The binder covers a largely hydrophobic patch on an XTP/dITP diphosphatase from Candidatus Altarchaeota, formed by helical segments and the loops beside them.

Target sequence: MELKFATSNPHKVSEANQVGRKYGIEFVQLEQDYPEIRDEDVRMVARAGAAYVFNIIREPVIVEDTGLFIEGLGGFPGSYSAFVFNKIENQGILGLMQGAGDRKAEFISAIGYCDIDGVQIFDGAVRGSIGTEITGTAGFGYDSIFIPDGHEKTFGENPKLKAEVSHRMKAFDKFCKFIAECWD

Starting binder, a 66-residue minibinder: DEEEESIEEFSKLLRTIRKIPDLEMKKALLEIFIKLVKRYPGNEKFDEFLEIAEEIMEEVEEEMNQ

Predicted complex (target, then binder):
């Protein structure tokens, strides 16, 4: 069973398919552009994106929005995570963190699914902390500075751990369960 | 040292924000920037960042009301 995933990031599709395999779901990358609504809540961004793409292609579709929320930076970069990464990267975040104090952080992933019946939202989160240096080369984005709670290594150092506990894996597990029940 | 590196990254972020053409995004990131620099009270450079950011915010709000 195939489902379109509107994203320009093939890493997101690969991670989605790691979950989808368990449910007989294959996510197919759709490089459909859509405006990203500027909202502090990744769930609202995902909702708007899903509705927009569905109105163009008229087929069931998902989008996904992820934010890294850092306590010592007042929640920054939050829902602006992709834009911020593209401009200042991990080194920029580490520079902003110096003197910030609280290194606690949370990744939140929100999936927007839209079909003829409307939009539904599925989310997942993982708590952790921002490391003091960039470590590991696996994954993408902020993975090389994020250390999940209960562990010592970044997602960038331990891709198997990311596959087990990440925000995106949790969000996709909820979504795939929902879809599997609806198609049964 | 750590303070100098932090100042450099804040300066880079402020320059990035100034160049944003989307006024709503620019405003949102300026609000966040202002909150971040206020965590360093009494620091001469961060006080300067705050003044600049607030001036840019006034300009953004005026443009949004046109």
């Amino acid at each position: 069973m195939e489902l379109k995933f509107a994203t320009s990031n093939p890493h997101k599709v690969s991670e989605a398919n790691q979950v989808g395999r368990k449910y007989g779901i294959e996510f197919v990358q759709l490089e459909q552009d859509y405006p990203e609504i500027r909202d502090e809540d990744v769930r609202m961004v995902a909702r708007a994106g899903a509705a927009y793409v569905f109105n163009i292609i008229r087929e069931p579709v998902i989008v996904e929005d992820t934010g890294l929320f850092i306590e010592g930076l007042g929640g920054f970069p939050g829902s602006y995570s992709a834009f911020v990464f593209n401009k200042i990267e991990n080194q920029g975040i580490l520079g902003l963190m110096q003197g910030a104090g609280d290194r606690k952080a949370e990744f939140i992933s929100a999936i927007g699914y839209c079909d003829i019946d409307g939009v539904q939202i599925f989310d997942g989160a993982v708590r952790g902390s921002i490391g003091t240096e960039i470590t590991g080369t696996a994954g993408f984005g902020y993975d090389s500075i994020f250390i999940p709670d209960g562990h010592e290594k970044t997602f960038g150092e331990n891709p198997k751990l990311k596959a087990e506990v990440s925000h995106r894996m949790k969000a996709f597990d909820k979504f795939c369960k929902f879809i599997a029940e609806c198609w049964d | 040292d750590e303070e100098e590196e932090s100042i450099e990254e804040f300066s880079k972020l402020l320059r990035t924000i100034r160049k944003i053409p989307d006024l709503e995004m620019k405003k949102a990131l300026l609000e966040i920037f202002i909150k971040l620099v206020k965590r360093y009270p009494g620091n001469e450079k961060f006080d300067e960042f705050l003044e600049i950011a607030e001036e840019i915010m006034e300009e953004v709000e005026e443009e949004m009301n046109q």

The patch runs from the target's Tyr80 and Phe83, past Phe76 and Leu96, to Gln98, and the binder lays its first two helices across it. All structures and binding outcomes here are computed, and none has been measured. Each variant is made from and compared with the template, the best design so far. Mutations are always in the binder.

Assume Ser6 to Met and Glu9 to Trp are introduced in the first helix. Is binding predicted to drop? No, it is predicted to rise sharply. Glu9 lies against the target's Gly92, Gly95 and Leu96, and Trp keeps these contacts while also reaching Ile88 and Gln91. Glycines leave a helix face open, which plausibly suits a broad ring better than a carboxylate. Met6 still packs against the target's Gln98, although the hydrogen bonds from Ser6 and the binder's Tyr40 to the target backbone disappear. The mutations share the credit, and this variant becomes the template.

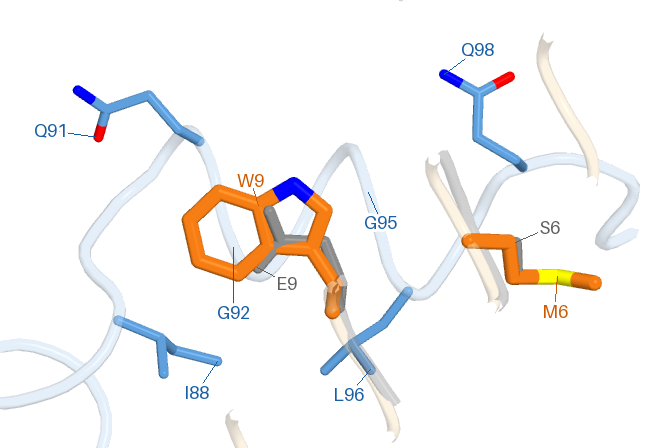
Ser6 to Met and Glu9 to Trp near the target's Ile88, Gly92, Gly95, Leu96 and Gln98, with old side chains gray, new ones orange and target residues blue. Throughout, dashed lines are the polar contacts of just the one model drawn; a bond that most other predictions lack is treated as absent in the text.

Might Thr16 to Asn, Leu29 to Ile and Tyr40 to Phe together make a weaker binder? Yes, a much weaker one is predicted, with no reliable bound structure. In the template, Thr16 in the first helix meets the target's Phe83 and Lys87, Leu29 in the second meets Tyr80 and Phe83, and Tyr40 in a loop only grazes the target. A more polar Asn or a differently branched Ile could disturb the packing around Phe83, but their effects cannot be separated.

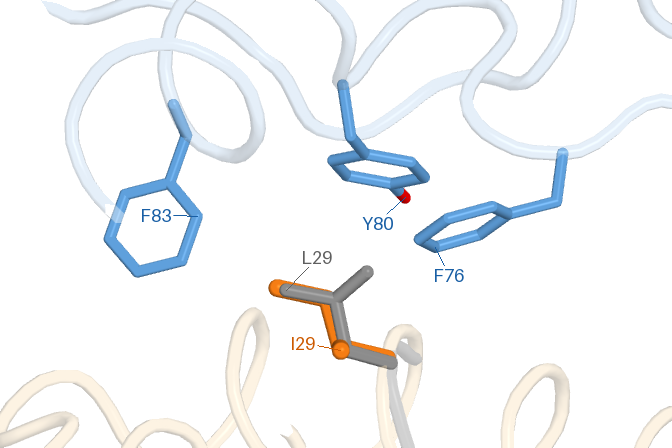
Leu29 to Ile, overlaid on the template's pose, beside the target's Phe76, Tyr80 and Phe83.

Does combining Phe10 to Val, Leu29 to Pro and Tyr40 to Phe strengthen binding? No, predicted binding gets far weaker, and the binder's placement becomes uncertain. Val offers less surface than Phe10, which rests on the target's Leu96. Pro removes a backbone hydrogen bond donor within the second helix, just where it meets the target's aromatic rings. Either could be responsible, and the hydroxyl lost at position 40 cannot be cleared of blame.

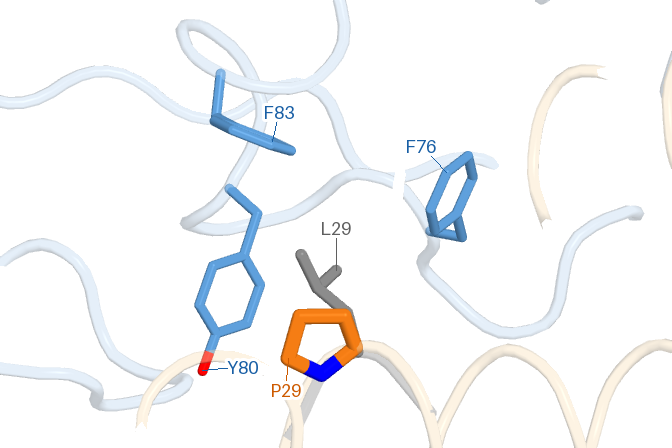
Leu29 to Pro, superimposed on the template's pose, with the target's Phe76, Tyr80 and Phe83.

Suppose Asp22 to Pro is made alone. Is binding predicted to drop? Yes, steeply, and no convincing complex emerges. Asp22 sits in the loop between the first two helices and forms a salt bridge with the target's Arg38. Pro cannot pair with that charge and also restricts the backbone, so the loss may reflect charge, loop shape or both.

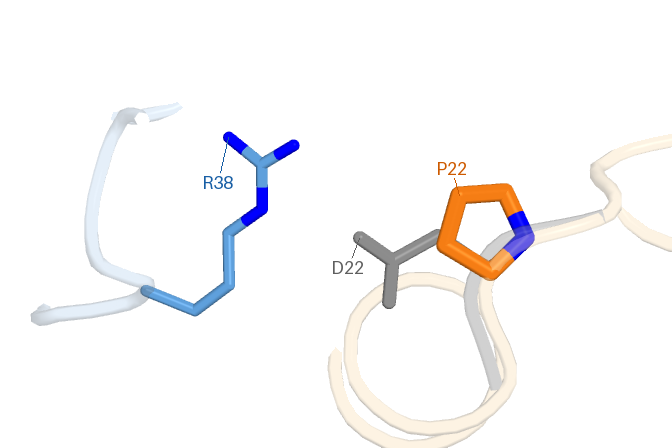
Asp22 to Pro, placed on the template's pose, next to the target's Arg38.

Would Leu29 to Glu by itself make this a weaker binder? Yes, far weaker in the prediction, with no dependable pose. Leu29 packs against the target's Tyr80 and Phe83, and a carboxylate there would probably give up water without gaining a charged partner. This single mutation shows that position 29 matters in its own right.

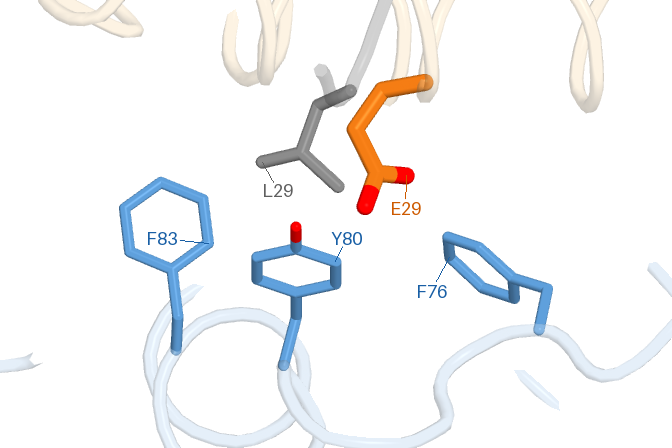
Leu29 to Glu beside the target's Phe76, Tyr80 and Phe83.

Does Glu2 to Gln strengthen binding? Yes, it is predicted to, and the variant becomes the template. At the start of the first helix, both side chains lie against the target's Gln98, so that contact does not explain the gain. A neutral amide may suit this neighbor better, or it may ease repulsion within the binder's very acidic N-terminus.

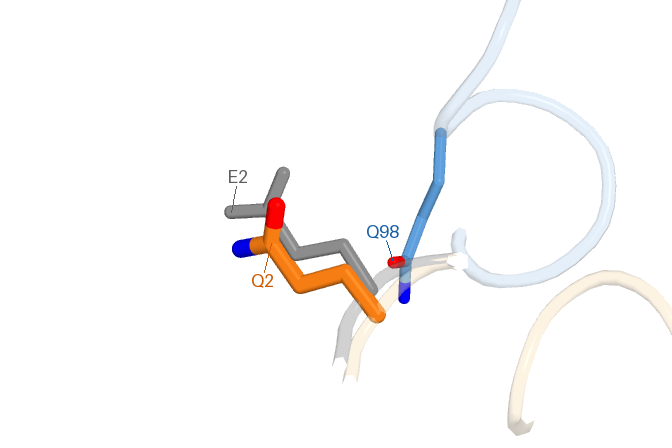
Glu2 to Gln next to the target's Gln98.

Assume Trp9 to Asn is introduced. Is binding predicted to fall? Yes, a long way, and the model no longer places the binder with confidence. Trp9 spans the target's Ile88, Gln91, Gly92, Gly95 and Leu96. The small, polar Asn presumably cannot cover that stretch, which supports the idea that the ring is an anchor.

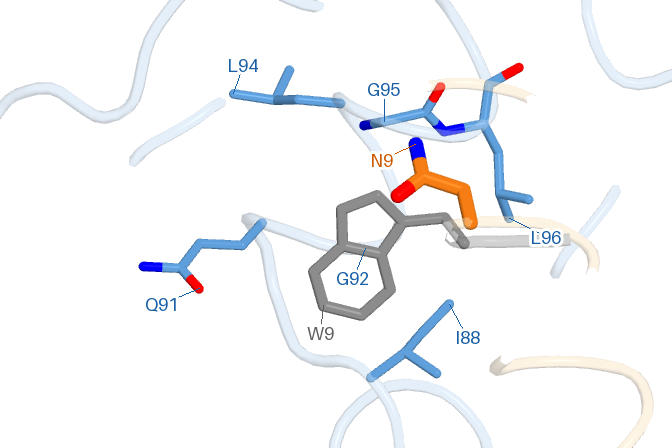
Trp9 to Asn, overlaid on the template's pose, facing the target's Ile88, Gln91, Gly92, Gly95 and Leu96.

Is the binder any weaker with Lys12 to Leu and Leu29 to Glu together? Yes, it is predicted to be much weaker, with no trustworthy docked structure. Lys12, in the first helix, only brushes the target's Lys87, whereas Leu29 in this template touches Phe76, Tyr80 and Phe83. Glu29 is already damaging alone, so all that can be said of Leu12 is that it offers no rescue.

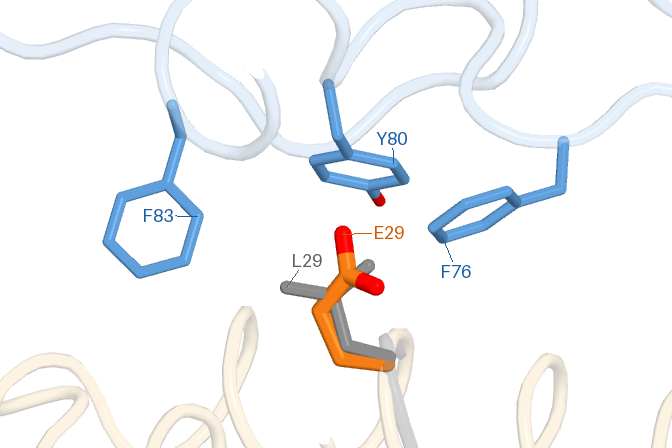
Leu29 to Glu, superimposed on the template's pose, among the target's Phe76, Tyr80 and Phe83.

Do Asp22 to Tyr, Arg39 to Lys and Tyr40 to Leu strengthen binding? No, computed binding weakens greatly. Tyr22 still lies against the target's Arg38 but cannot form the salt bridge. Arg39, at the end of the second helix, donates a hydrogen bond to the backbone of the target's Gly72, while Lys merely skims Gly74. Leu40 loses the contact that Tyr makes with the target's Gly99. Any of these losses may contribute, and the first fits the earlier result at position 22.

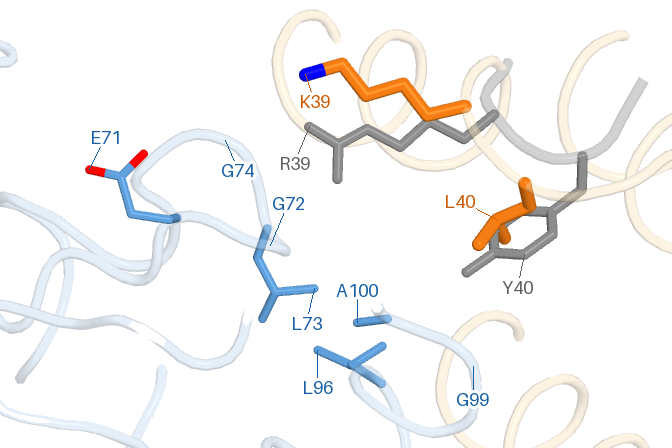
Arg39 to Lys and Tyr40 to Leu near the target's Gly72, Gly74, Leu96 and Gly99.

Suppose Gln2 to His is paired with Leu29 to Asn. Is binding predicted to drop? Yes, heavily, and the binding pose is left in doubt. Gln2 touches the target's Gln98 at the edge of the site, while Leu29 sits among its aromatic rings. Given the result with Glu29, the polar Asn is the likelier cause. That would mean even an uncharged polar group fits poorly here, though His2 may also play a part.

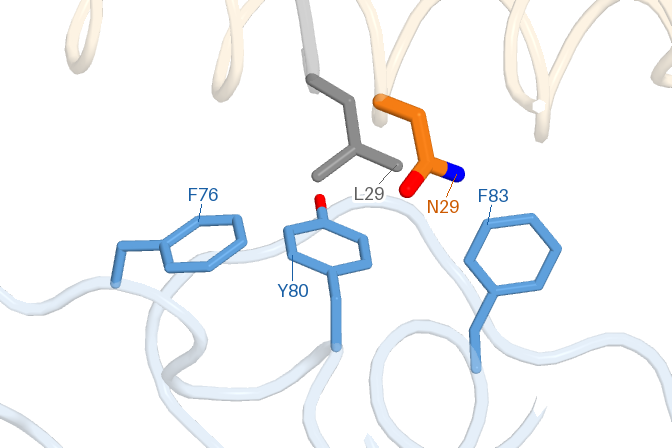
Leu29 to Asn with the target's Phe76, Tyr80 and Phe83.

Might Phe10 to Leu make a weaker binder? Yes, a far weaker one is predicted. Leu10 still touches the target's Leu96, but the contacts around it shift. The binder's Leu13 loses Leu96, its Met6 moves from Gln98 to Leu96, and its Glu5 comes against Gly95 and Gln98. The bulk of Phe seems to help seat the first helix, a reading consistent with the variant carrying Val10.

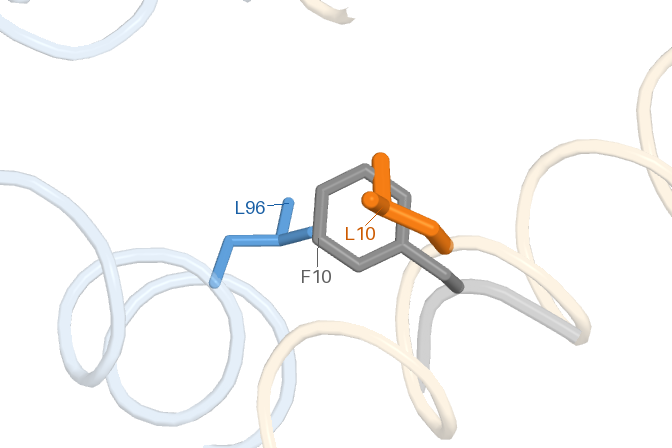
Phe10 to Leu against the target's Leu96.

Does the combination of Thr16 to Ile, Ala28 to Gly and Val37 to Ala strengthen binding? Yes, predicted binding improves, and all three mutations enter the template. Ile16 keeps the contacts with the target's Phe83 and Lys87, and its extra hydrocarbon in place of a hydroxyl may suit the ring and the lysine's long stem. In the second helix, Gly28 only grazes the target's Tyr80, against which Ala packs, and position 37 has no lasting target contact in either form. Ile16 is a plausible source of the gain, but no variant isolates it.

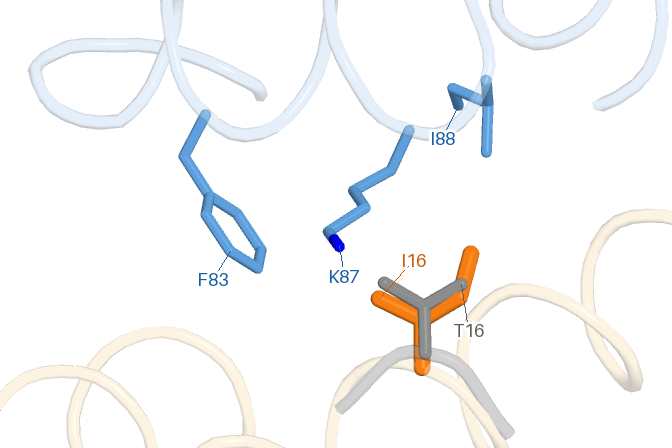
Thr16 to Ile beside the target's Phe83, Lys87 and Ile88.

Assume Ile32 to Gln is introduced. Is binding predicted to drop? No, it is predicted to stay about level, so the template keeps Ile. Both side chains reach from the second helix to the target's Phe76 and Tyr80. Gln may pack with its methylene groups while leaving its amide near water, a freedom that position 29 seems to lack.

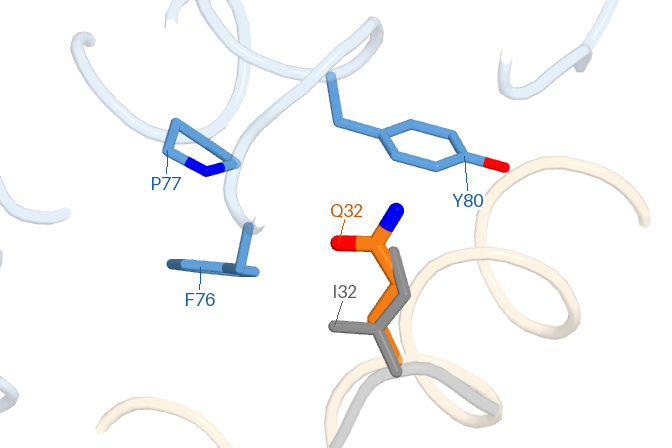
Ile32 to Gln near the target's Phe76, Pro77 and Tyr80.

Would Lys35 to Arg make this a weaker binder? Not weaker, just roughly equivalent in the prediction, and Lys is retained. Lys35, in the second helix, has no persistent contact with the target. Arg keeps the charge and only just reaches the target's Glu40 and Gly74, apparently too lightly to matter.

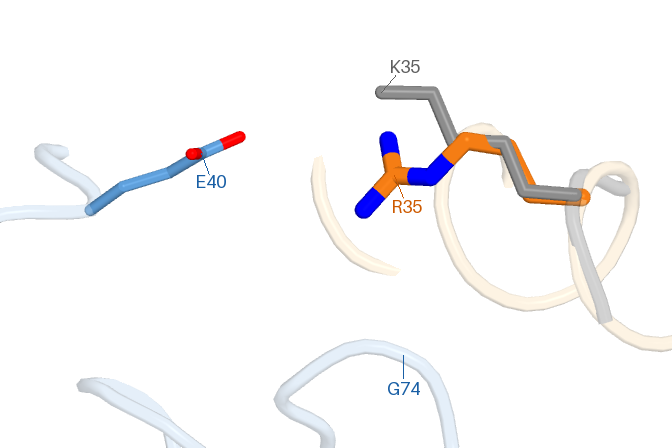
Lys35 to Arg with the target's Glu40 and Gly74.

Do Gln2 to Pro and Glu24 to Pro strengthen binding? No, predicted binding stays about the same, and the template is unchanged. Pro2 still meets the target's Gln98, and Pro24 still meets Arg38. Both lie near the start of a helix, where proline is usually tolerated, and Glu24, unlike Asp22, has no salt bridge to lose.

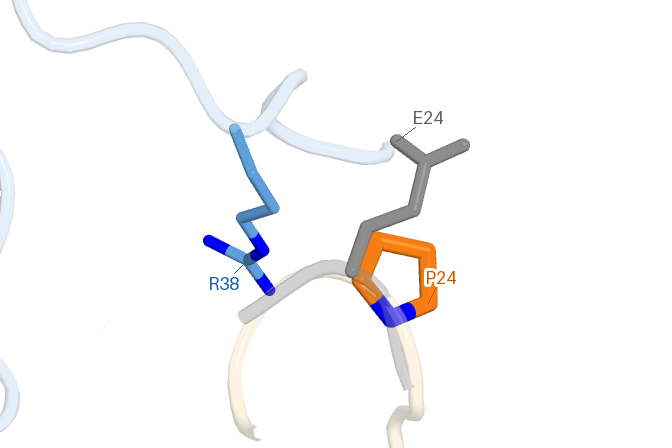
Glu24 to Pro next to the target's Arg38.

The best design overall carries Glu2 to Gln, Ser6 to Met, Glu9 to Trp, Thr16 to Ile, Ala28 to Gly and Val37 to Ala. It is predicted to bind far better than the starting design, through a confidently modelled interface.

Final sequence: DQEEEMIEWFSKLLRIIRKIPDLEMKKGLLEIFIKLAKRYPGNEKFDEFLEIAEEIMEEVEEEMNQ

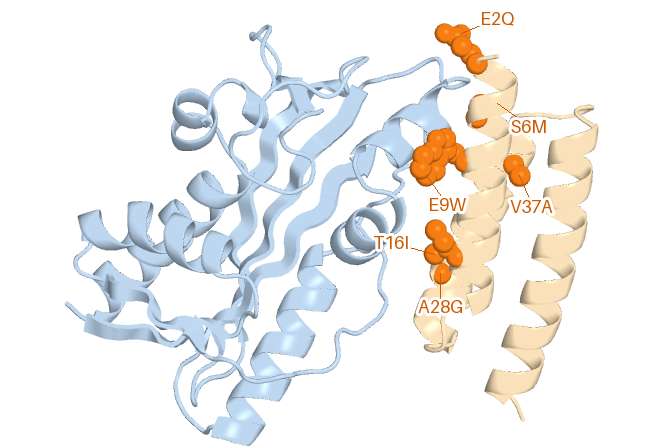
The final complex, with the target pale blue, the binder pale orange and side chains that differ from the start shown as orange spheres.

For this target, the predictions favor a hydrophobic face with a few polar contacts at its rim. The binder's first helix does best with Trp9 over the target's Gly92 and Gly95, and with Phe10 on Leu96. Its second helix does best with Leu29 among the target's Phe76, Tyr80 and Phe83. The binder's Leu13, Ile20, Met25 and Leu36 extend this face, although they are untested, and Met6 and Ile16 belong to favorable combinations.

At the rim, the predictions favor Asp22 paired with the target's Arg38, Gln over Glu at binder position 2 and, less certainly, Arg39 bonded to the backbone of the target's Gly72. Binder positions 24, 32 and 35 tolerate the substitutions tried. The changes to avoid are smaller side chains at 9 or 10, charged or polar ones at 29, replacement of Asp22 and, probably, proline within the body of a helix.